# Mutations in a nanobody designed against an Acetobacteraceae antibiotic biosynthesis monooxygenase

Target monooxygenase sequence: MTSPLTIVAEFRIPAEHRNHFLELCAYDSAHSVADESGCQRFEAVCPLDDPQTVILVEVYDDEAAFETHLATPHFKVFEVAVKELGADLVSLRKTARIAPAA

Starting nanobody (VHH) sequence: EVQLLESGGGEVQPGGSLRLSCAASGFTISLYITSWYRQAPGKQREWVSTILRGGKAYYAESVKGRFTISRDNAKNTLYLQMSSLRAEDTAVYYCARDNPNPTETKGDDLDVWGQGTLVTVKP

This is the structural model for those sequences.
Amino acid sequence: MTSPLTIVAEFRIPAEHRNHFLELCAYDSAHSVADESGCQRFEAVCPLDDPQTVILVEVYDDEAAFETHLATPHFKVFEVAVKELGADLVSLRKTARIAPAA
Amino acid sequence: EVQLLESGGGEVQPGGSLRLSCAASGFTISLYITSWYRQAPGKQREWVSTILRGGKAYYAESVKGRFTISRDNAKNTLYLQMSSLRAEDTAVYYCARDNPNPTETKGDDLDVWGQGTLVTVKP
């Protein structure tokens, strides 16, 4: 029995590219949930007091499901776009869910 | 009914150029993210290029600088201009519509793919 893997990734985005980055986050989210049987949730959120930060909260069945995500076409699009838009990955944390229970 | 119809494939010499076309019907192409993919014999389908609703384009590293994705909204058509073609570019090329709401239950919320057009770069 394995706990779901939660990824928390924080990006800092140049203001002039924020709207394009949000579109890419929505794209990655929609395809991850629809196309990956191992992706349970994929949410992009913005701190209310920091418009240049976007946080991705992604929930996968396990580490293997996350590795599958990294190999998808929609992640490849996101990965290239992050680089071209100058988005900075501030942190990425792999976490185990403590509550609610899986 | 939603359809994508590719054309423009064929045989070319190394270093040559081709323009692929993808005529969309049943939807407005500019309202969707649209992409090109390719599949070489014996290989998995791979991403080539994507154009966002606002026109920003992205490319796989293997084609960057050689291929250009574009669209003509008046003709409801997506294009892939390919230049400096190499043998490793030989593949069936597919265009695709990315569904903005893929969790919807109707058939129109699924990804739509064309039939493909073969590009052969001669040795």

The site is largely helical. Target E23, L24, Y27, A30, H31 and A34 meet the binder's CDR loops, while target K76, V77, V80, A81 and E84 meet CDR2 and the framework. Numbering is sequential along each chain and follows no antibody scheme.

All structures and binding outcomes are computed, and none is measured. Each variant is compared with the parent sequence, the best design up to that point, and mutations always refer to the binder.

## D98V

D98 in CDR3 rests against target Y27 and H31. Introducing D98V lowers the predicted affinity, and the mutation is dropped. No reliable pose emerges, which may mean that this site needs a polar group that valine lacks.

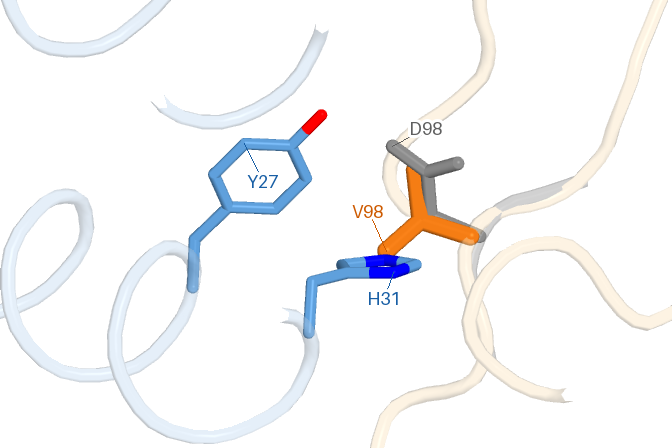
D98V overlaid on the parent pose near target Y27 and H31, with the old side chain gray, the new one orange and target residues blue. Here and below, any dashes link polar atoms that lie close in one sampled model; a bond that most other predictions lack is treated as absent in the text.

## E104P

E104 in CDR3 makes no consistent target contact. Once E104P is in the sequence, predicted affinity is much higher, and this variant becomes the parent sequence.

P104 lies against target A30 and V33, while binder P102 leaves A30. Binder I33, L52 and K106 gain contacts with target E23, H20 and E36, respectively. Proline probably both stiffens the loop and suits this small nonpolar patch better than glutamate.

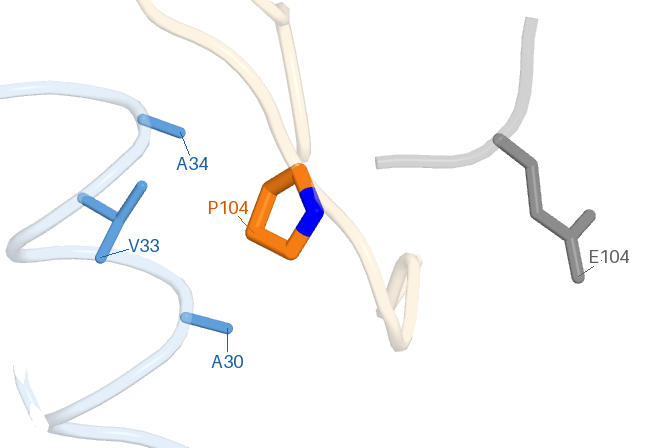
E104P near target A30, V33 and A34, with the old binder overlaid on the new pose.

## Y58Q, D98Y and P104E

Y58 in CDR2 covers target L24, V80, A81 and E84. D98 touches target Y27 and hydrogen-bonds to H31, and P104 meets target A30 and V33. In this mutant, predicted binding is greatly diminished.

The binder cannot be placed with confidence. Undoing the proline probably contributes, although the three effects cannot be separated.

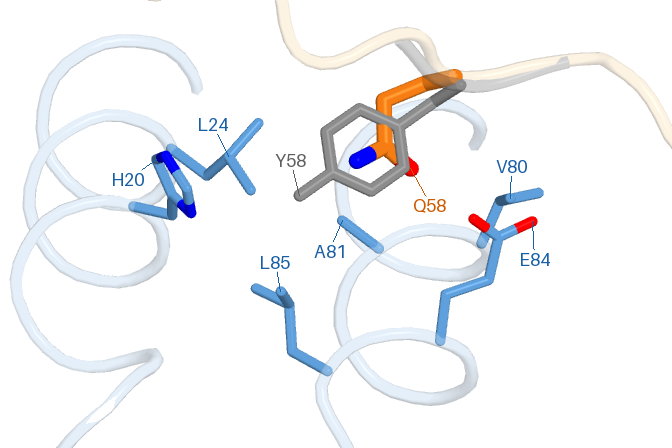
Y58Q overlaid on the parent pose near target L24, V80, A81 and E84.

## K56I and T105E

K56 in CDR2 contacts target H20, and T105 in CDR3 grazes target V33 and A34. Owing to this pair, the complex is expected to weaken sharply. No dependable pose shows whether the branched isoleucine or the added negative charge is responsible.

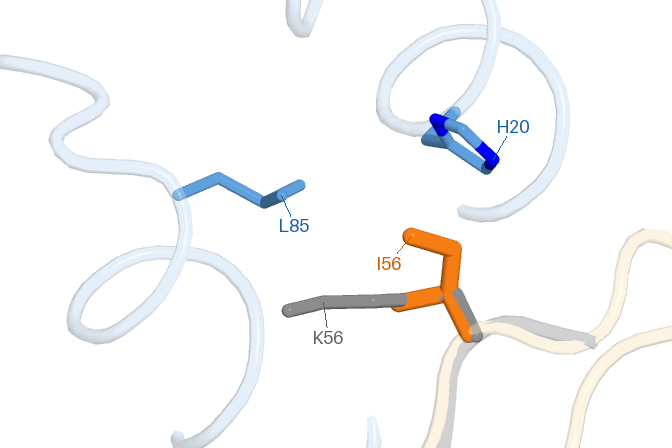
K56I beside target H20 and L85.

## I33L and R53K

I33 in CDR1 touches target E23 and Y27, and R53 in CDR2 forms a salt bridge with that same E23. Introducing both mutations raises the predicted affinity, and both are carried forward.

L33 contacts only Y27, while K53 lies against E23 and makes a hydrogen bond to it involving the backbone. The two residues may fit better together around this glutamate, but the variant isolates neither.

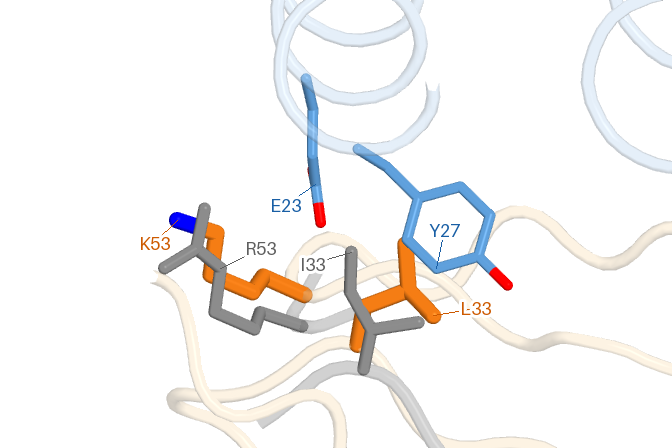
I33L and R53K beside target E23 and Y27.

## K56F and N101G

K56 rests on target H20, and N101 in CDR3 brushes target A30. Once both mutations are present, computed affinity is much lower.

F56 reaches target H17, H20 and L85, G101 has no stable contact, and binder K106 stops packing against target E36. Glycine may loosen CDR3 enough to outweigh the broader aromatic contact.

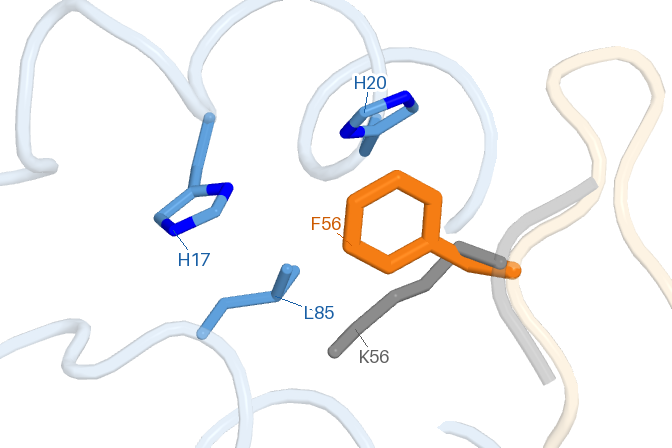
K56F beside target H17, H20 and L85.

## G54S, K56F and N101G

G54 in CDR2 has no persistent contact, while K56 touches target H20 and N101 skims target A30. The triple mutant shows diminished predicted binding.

S54 lightly touches target H20 and E23, F56 meets target H17 and H20, and G101 again lacks a steady partner. The loss is smaller than without G54S, so serine may compensate in part.

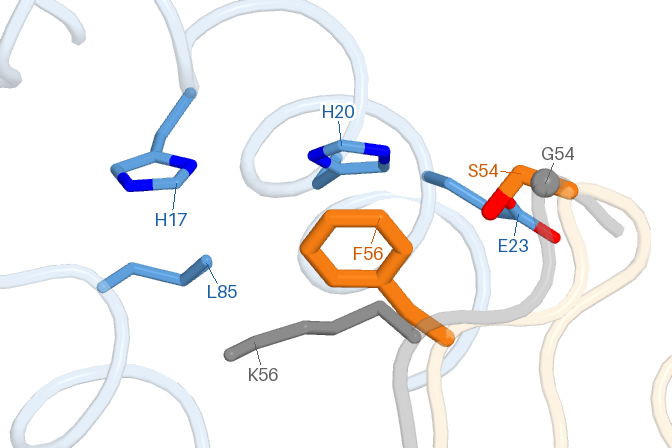
K56F and G54S beside target H17, H20, E23 and L85.

## T105E

T105 sits at the fringe of target V33 and A34. Owing to T105E alone, the modelled complex weakens.

E105 keeps the same marginal contacts. Binder Y37 gains target P73, and binder K106 loses its packing against target E36. Repulsion from the nearby target acids D35 and E36 is a plausible cause.

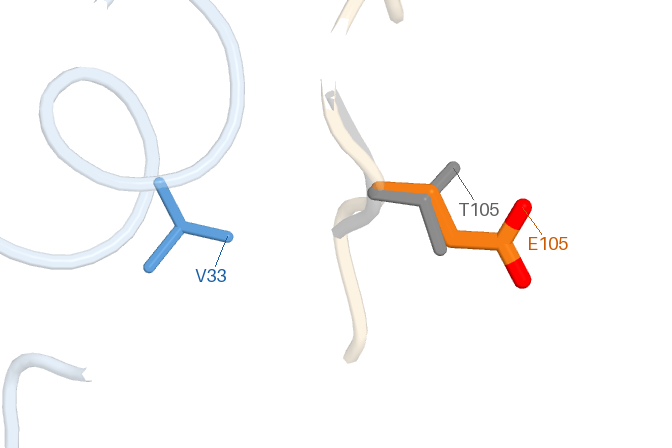
T105E beside target V33.

## K53R

K53 contacts and hydrogen-bonds to target E23. Reintroducing arginine greatly lowers the predicted affinity and leaves the pose uncertain.

Arginine is accommodated in the earlier designs containing I33, so the preference for lysine probably depends on its pairing with L33.

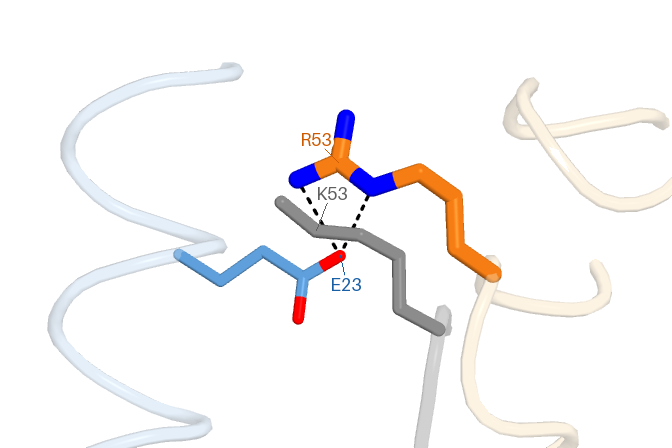
K53R beside target E23.

## L33F, Y58K and T105W

L33 touches target Y27, Y58 spans target L24, V80, A81, E84 and L85, and T105 grazes target V33 and A34. With all three mutations in place, expected affinity is much lower.

No credible pose results. A charge on the mostly nonpolar patch, or crowding by either new ring, could be responsible.

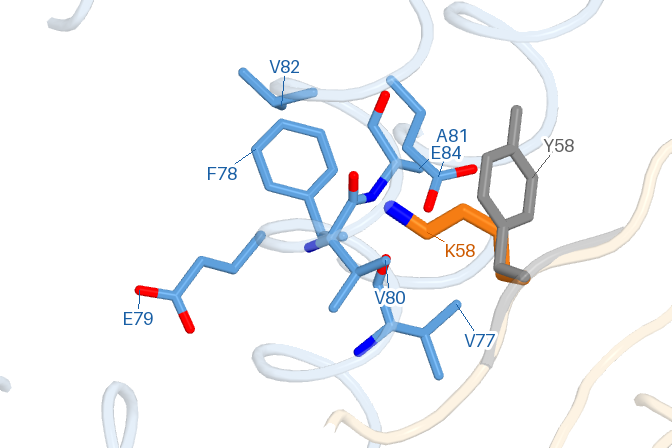
Y58K overlaid on the parent pose near target V77, V80, A81 and E84.

## L52R and P104G

L52 in CDR2 nestles among target H20, E23 and L24, and P104 covers target A30 and V33. Predicted binding of this mutant is strongly diminished.

Its placement is unresolved. Arginine may be too long and polar for the leucine site, and glycine presumably gives up the rigidity of proline.

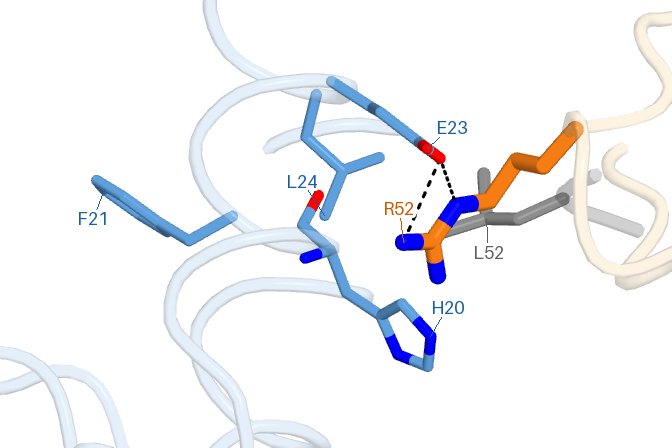
L52R beside target H20, F21, E23 and L24.

## T105L

T105 makes only glancing contact with target V33 and A34. Owing to T105L, the complex is predicted to weaken greatly, with no reliable pose.

Such sparse contacts do not explain the loss. Since glutamate is also disfavored, the small, β-branched threonine may support the loop's shape.

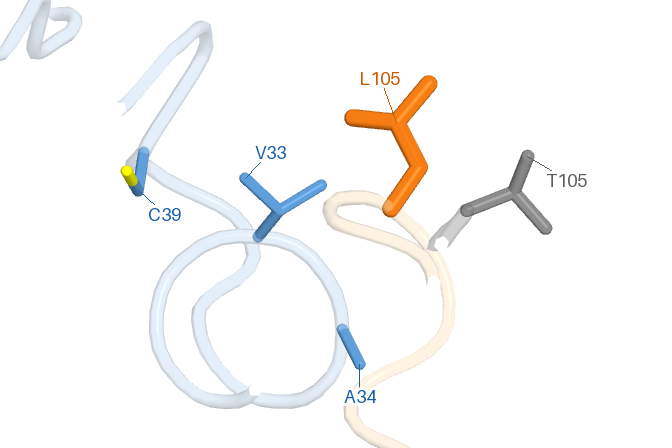
T105L overlaid on the parent pose near target V33, A34 and C39.

## T50Y, Y59F and T105R

In CDR2, T50 contacts target V77 and Y59 brushes target V80, while T105 in CDR3 borders target V33 and A34. Introducing the three mutations sharply lowers the computed affinity.

The binding geometry is uncertain. Bulk at position 50 or the loss of T105 could each account for this.

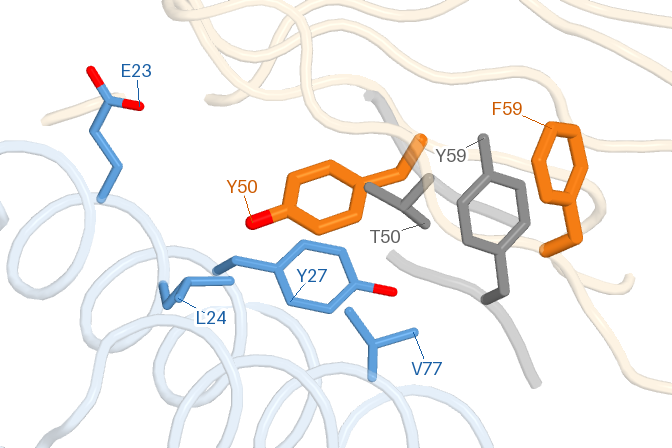
T50Y and Y59F with target E23, L24, Y27 and V77.

## K56F, Y58F and P102Y

K56 touches target H20, Y58 covers target L24, V80, A81, E84 and L85, and P102 in CDR3 has no steady partner. Once these mutations are in the sequence, predicted affinity is higher, and all three enter the parent sequence.

F56 spans target H17, H20, E84 and L85, F58 retains target L24, A81 and E84, and Y102 just reaches target A30. Binder T50 and K106 lose packing against target V77 and E36, respectively. The two phenylalanines may cover the helical surface more effectively, but no mutation earns sole credit, and K56F also occurs in two rejected variants alongside N101G.

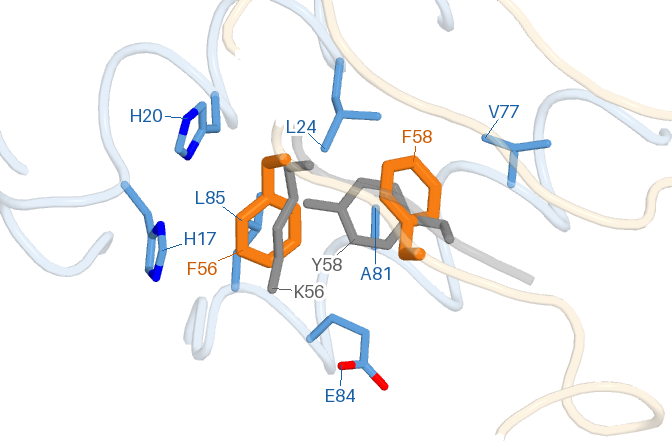
Y58F and K56F beside target H17, H20, L24, A81, E84 and L85.

## L52Q and K106R

L52 contacts target H20, E23 and L24. K106 in CDR3 hydrogen-bonds to the backbone of target V33, E36 and C39 and touches S37. In the double mutant, modelled binding is greatly diminished.

Q52 keeps contact with H20 and L24 and hydrogen-bonds to E23 and the H20 backbone. R106 still touches S37 but bonds only to E36. Binder F58 gains target V80, and binder F56 loses target E84. Lysine's compact ammonium group probably fits the backbone pocket better, and burying a polar glutamine may add a cost.

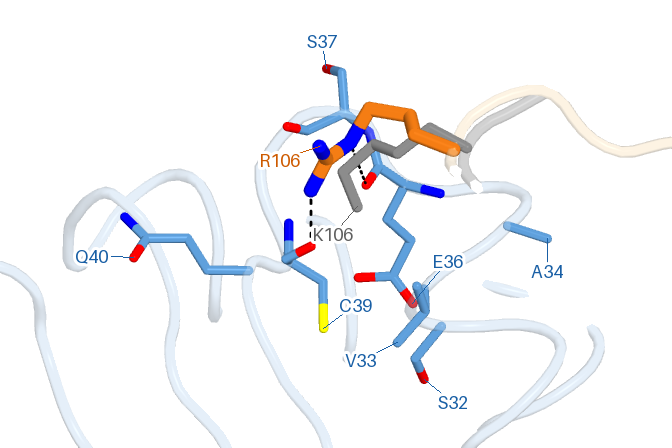
K106R beside target V33, E36, S37 and C39.

## L52Y and L110Y

L52 lies against target H20, E23 and L24, and L110 in CDR3 against target A30, H31 and A34. Owing to the two tyrosines, the predicted complex weakens greatly. No pose is well supported, perhaps because at least one site cannot hold a ring.

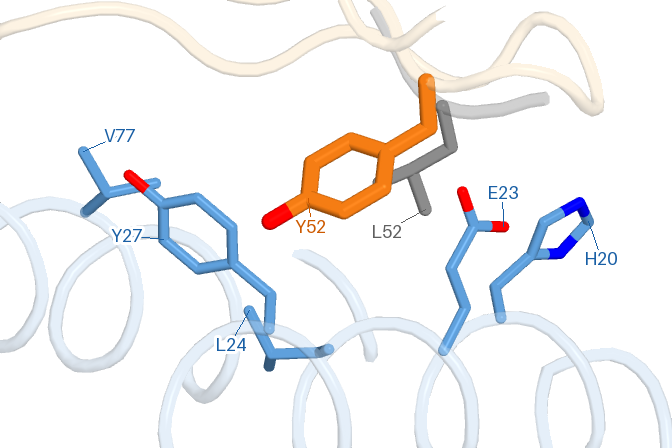
L52Y beside target H20, E23, L24, Y27 and V77.

## L33I and D108S

L33 contacts target Y27, and D108 in CDR3 skims target A34 and D35. Introducing this pair lowers the predicted affinity.

I33 touches target E23 as well as Y27, and S108 keeps the same faint contacts. These changes offer no clear explanation.

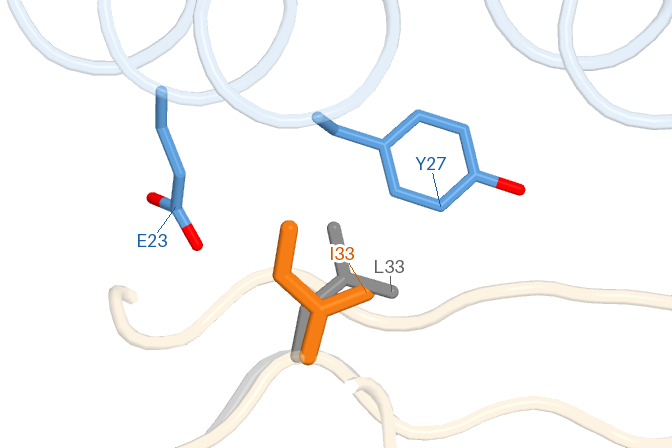
L33I beside target E23 and Y27.

## The resulting design and the target's preferences

The best design combines I33L, R53K, K56F, Y58F, P102Y and E104P, and is predicted to bind far better than the starting nanobody.

Final sequence: EVQLLESGGGEVQPGGSLRLSCAASGFTISLYLTSWYRQAPGKQREWVSTILKGGFAFYAESVKGRFTISRDNAKNTLYLQMSSLRAEDTAVYYCARDNPNYTPTKGDDLDVWGQGTLVTVKP

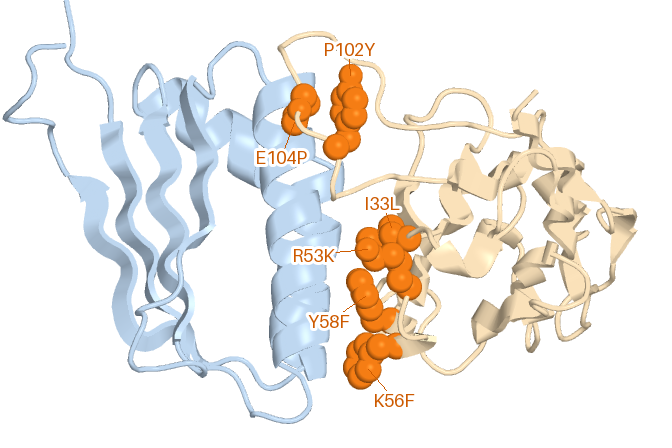
The whole final complex, with the target pale blue, the binder pale orange and side chains that differ from the start as orange spheres.

The predictions favor nonpolar coverage of the target helices, with leucines at binder positions 33, 52 and 110 and aromatic rings at 47, 56 and 58. Among these, framework W47 covers target K76, V77 and V80. Proline at 104, against target A30 and V33, gives the clearest single predicted gain.

The favored polar anchors are binder K53 to target E23, binder K64 to target E84, binder D98 to target H31, and binder K106 to the target backbone at V33, E36 and C39. Binder G107 adds a backbone hydrogen bond with target A34, although it remains untested, like W47 and K64.

Single mutations argue against valine at 98, glutamate or leucine at 105, and arginine at 53 alongside L33. With less certainty, combined mutations argue against glycine at 101 or 104, polar or bulkier residues at 52, loss of the ring at 58, and arginine at 106.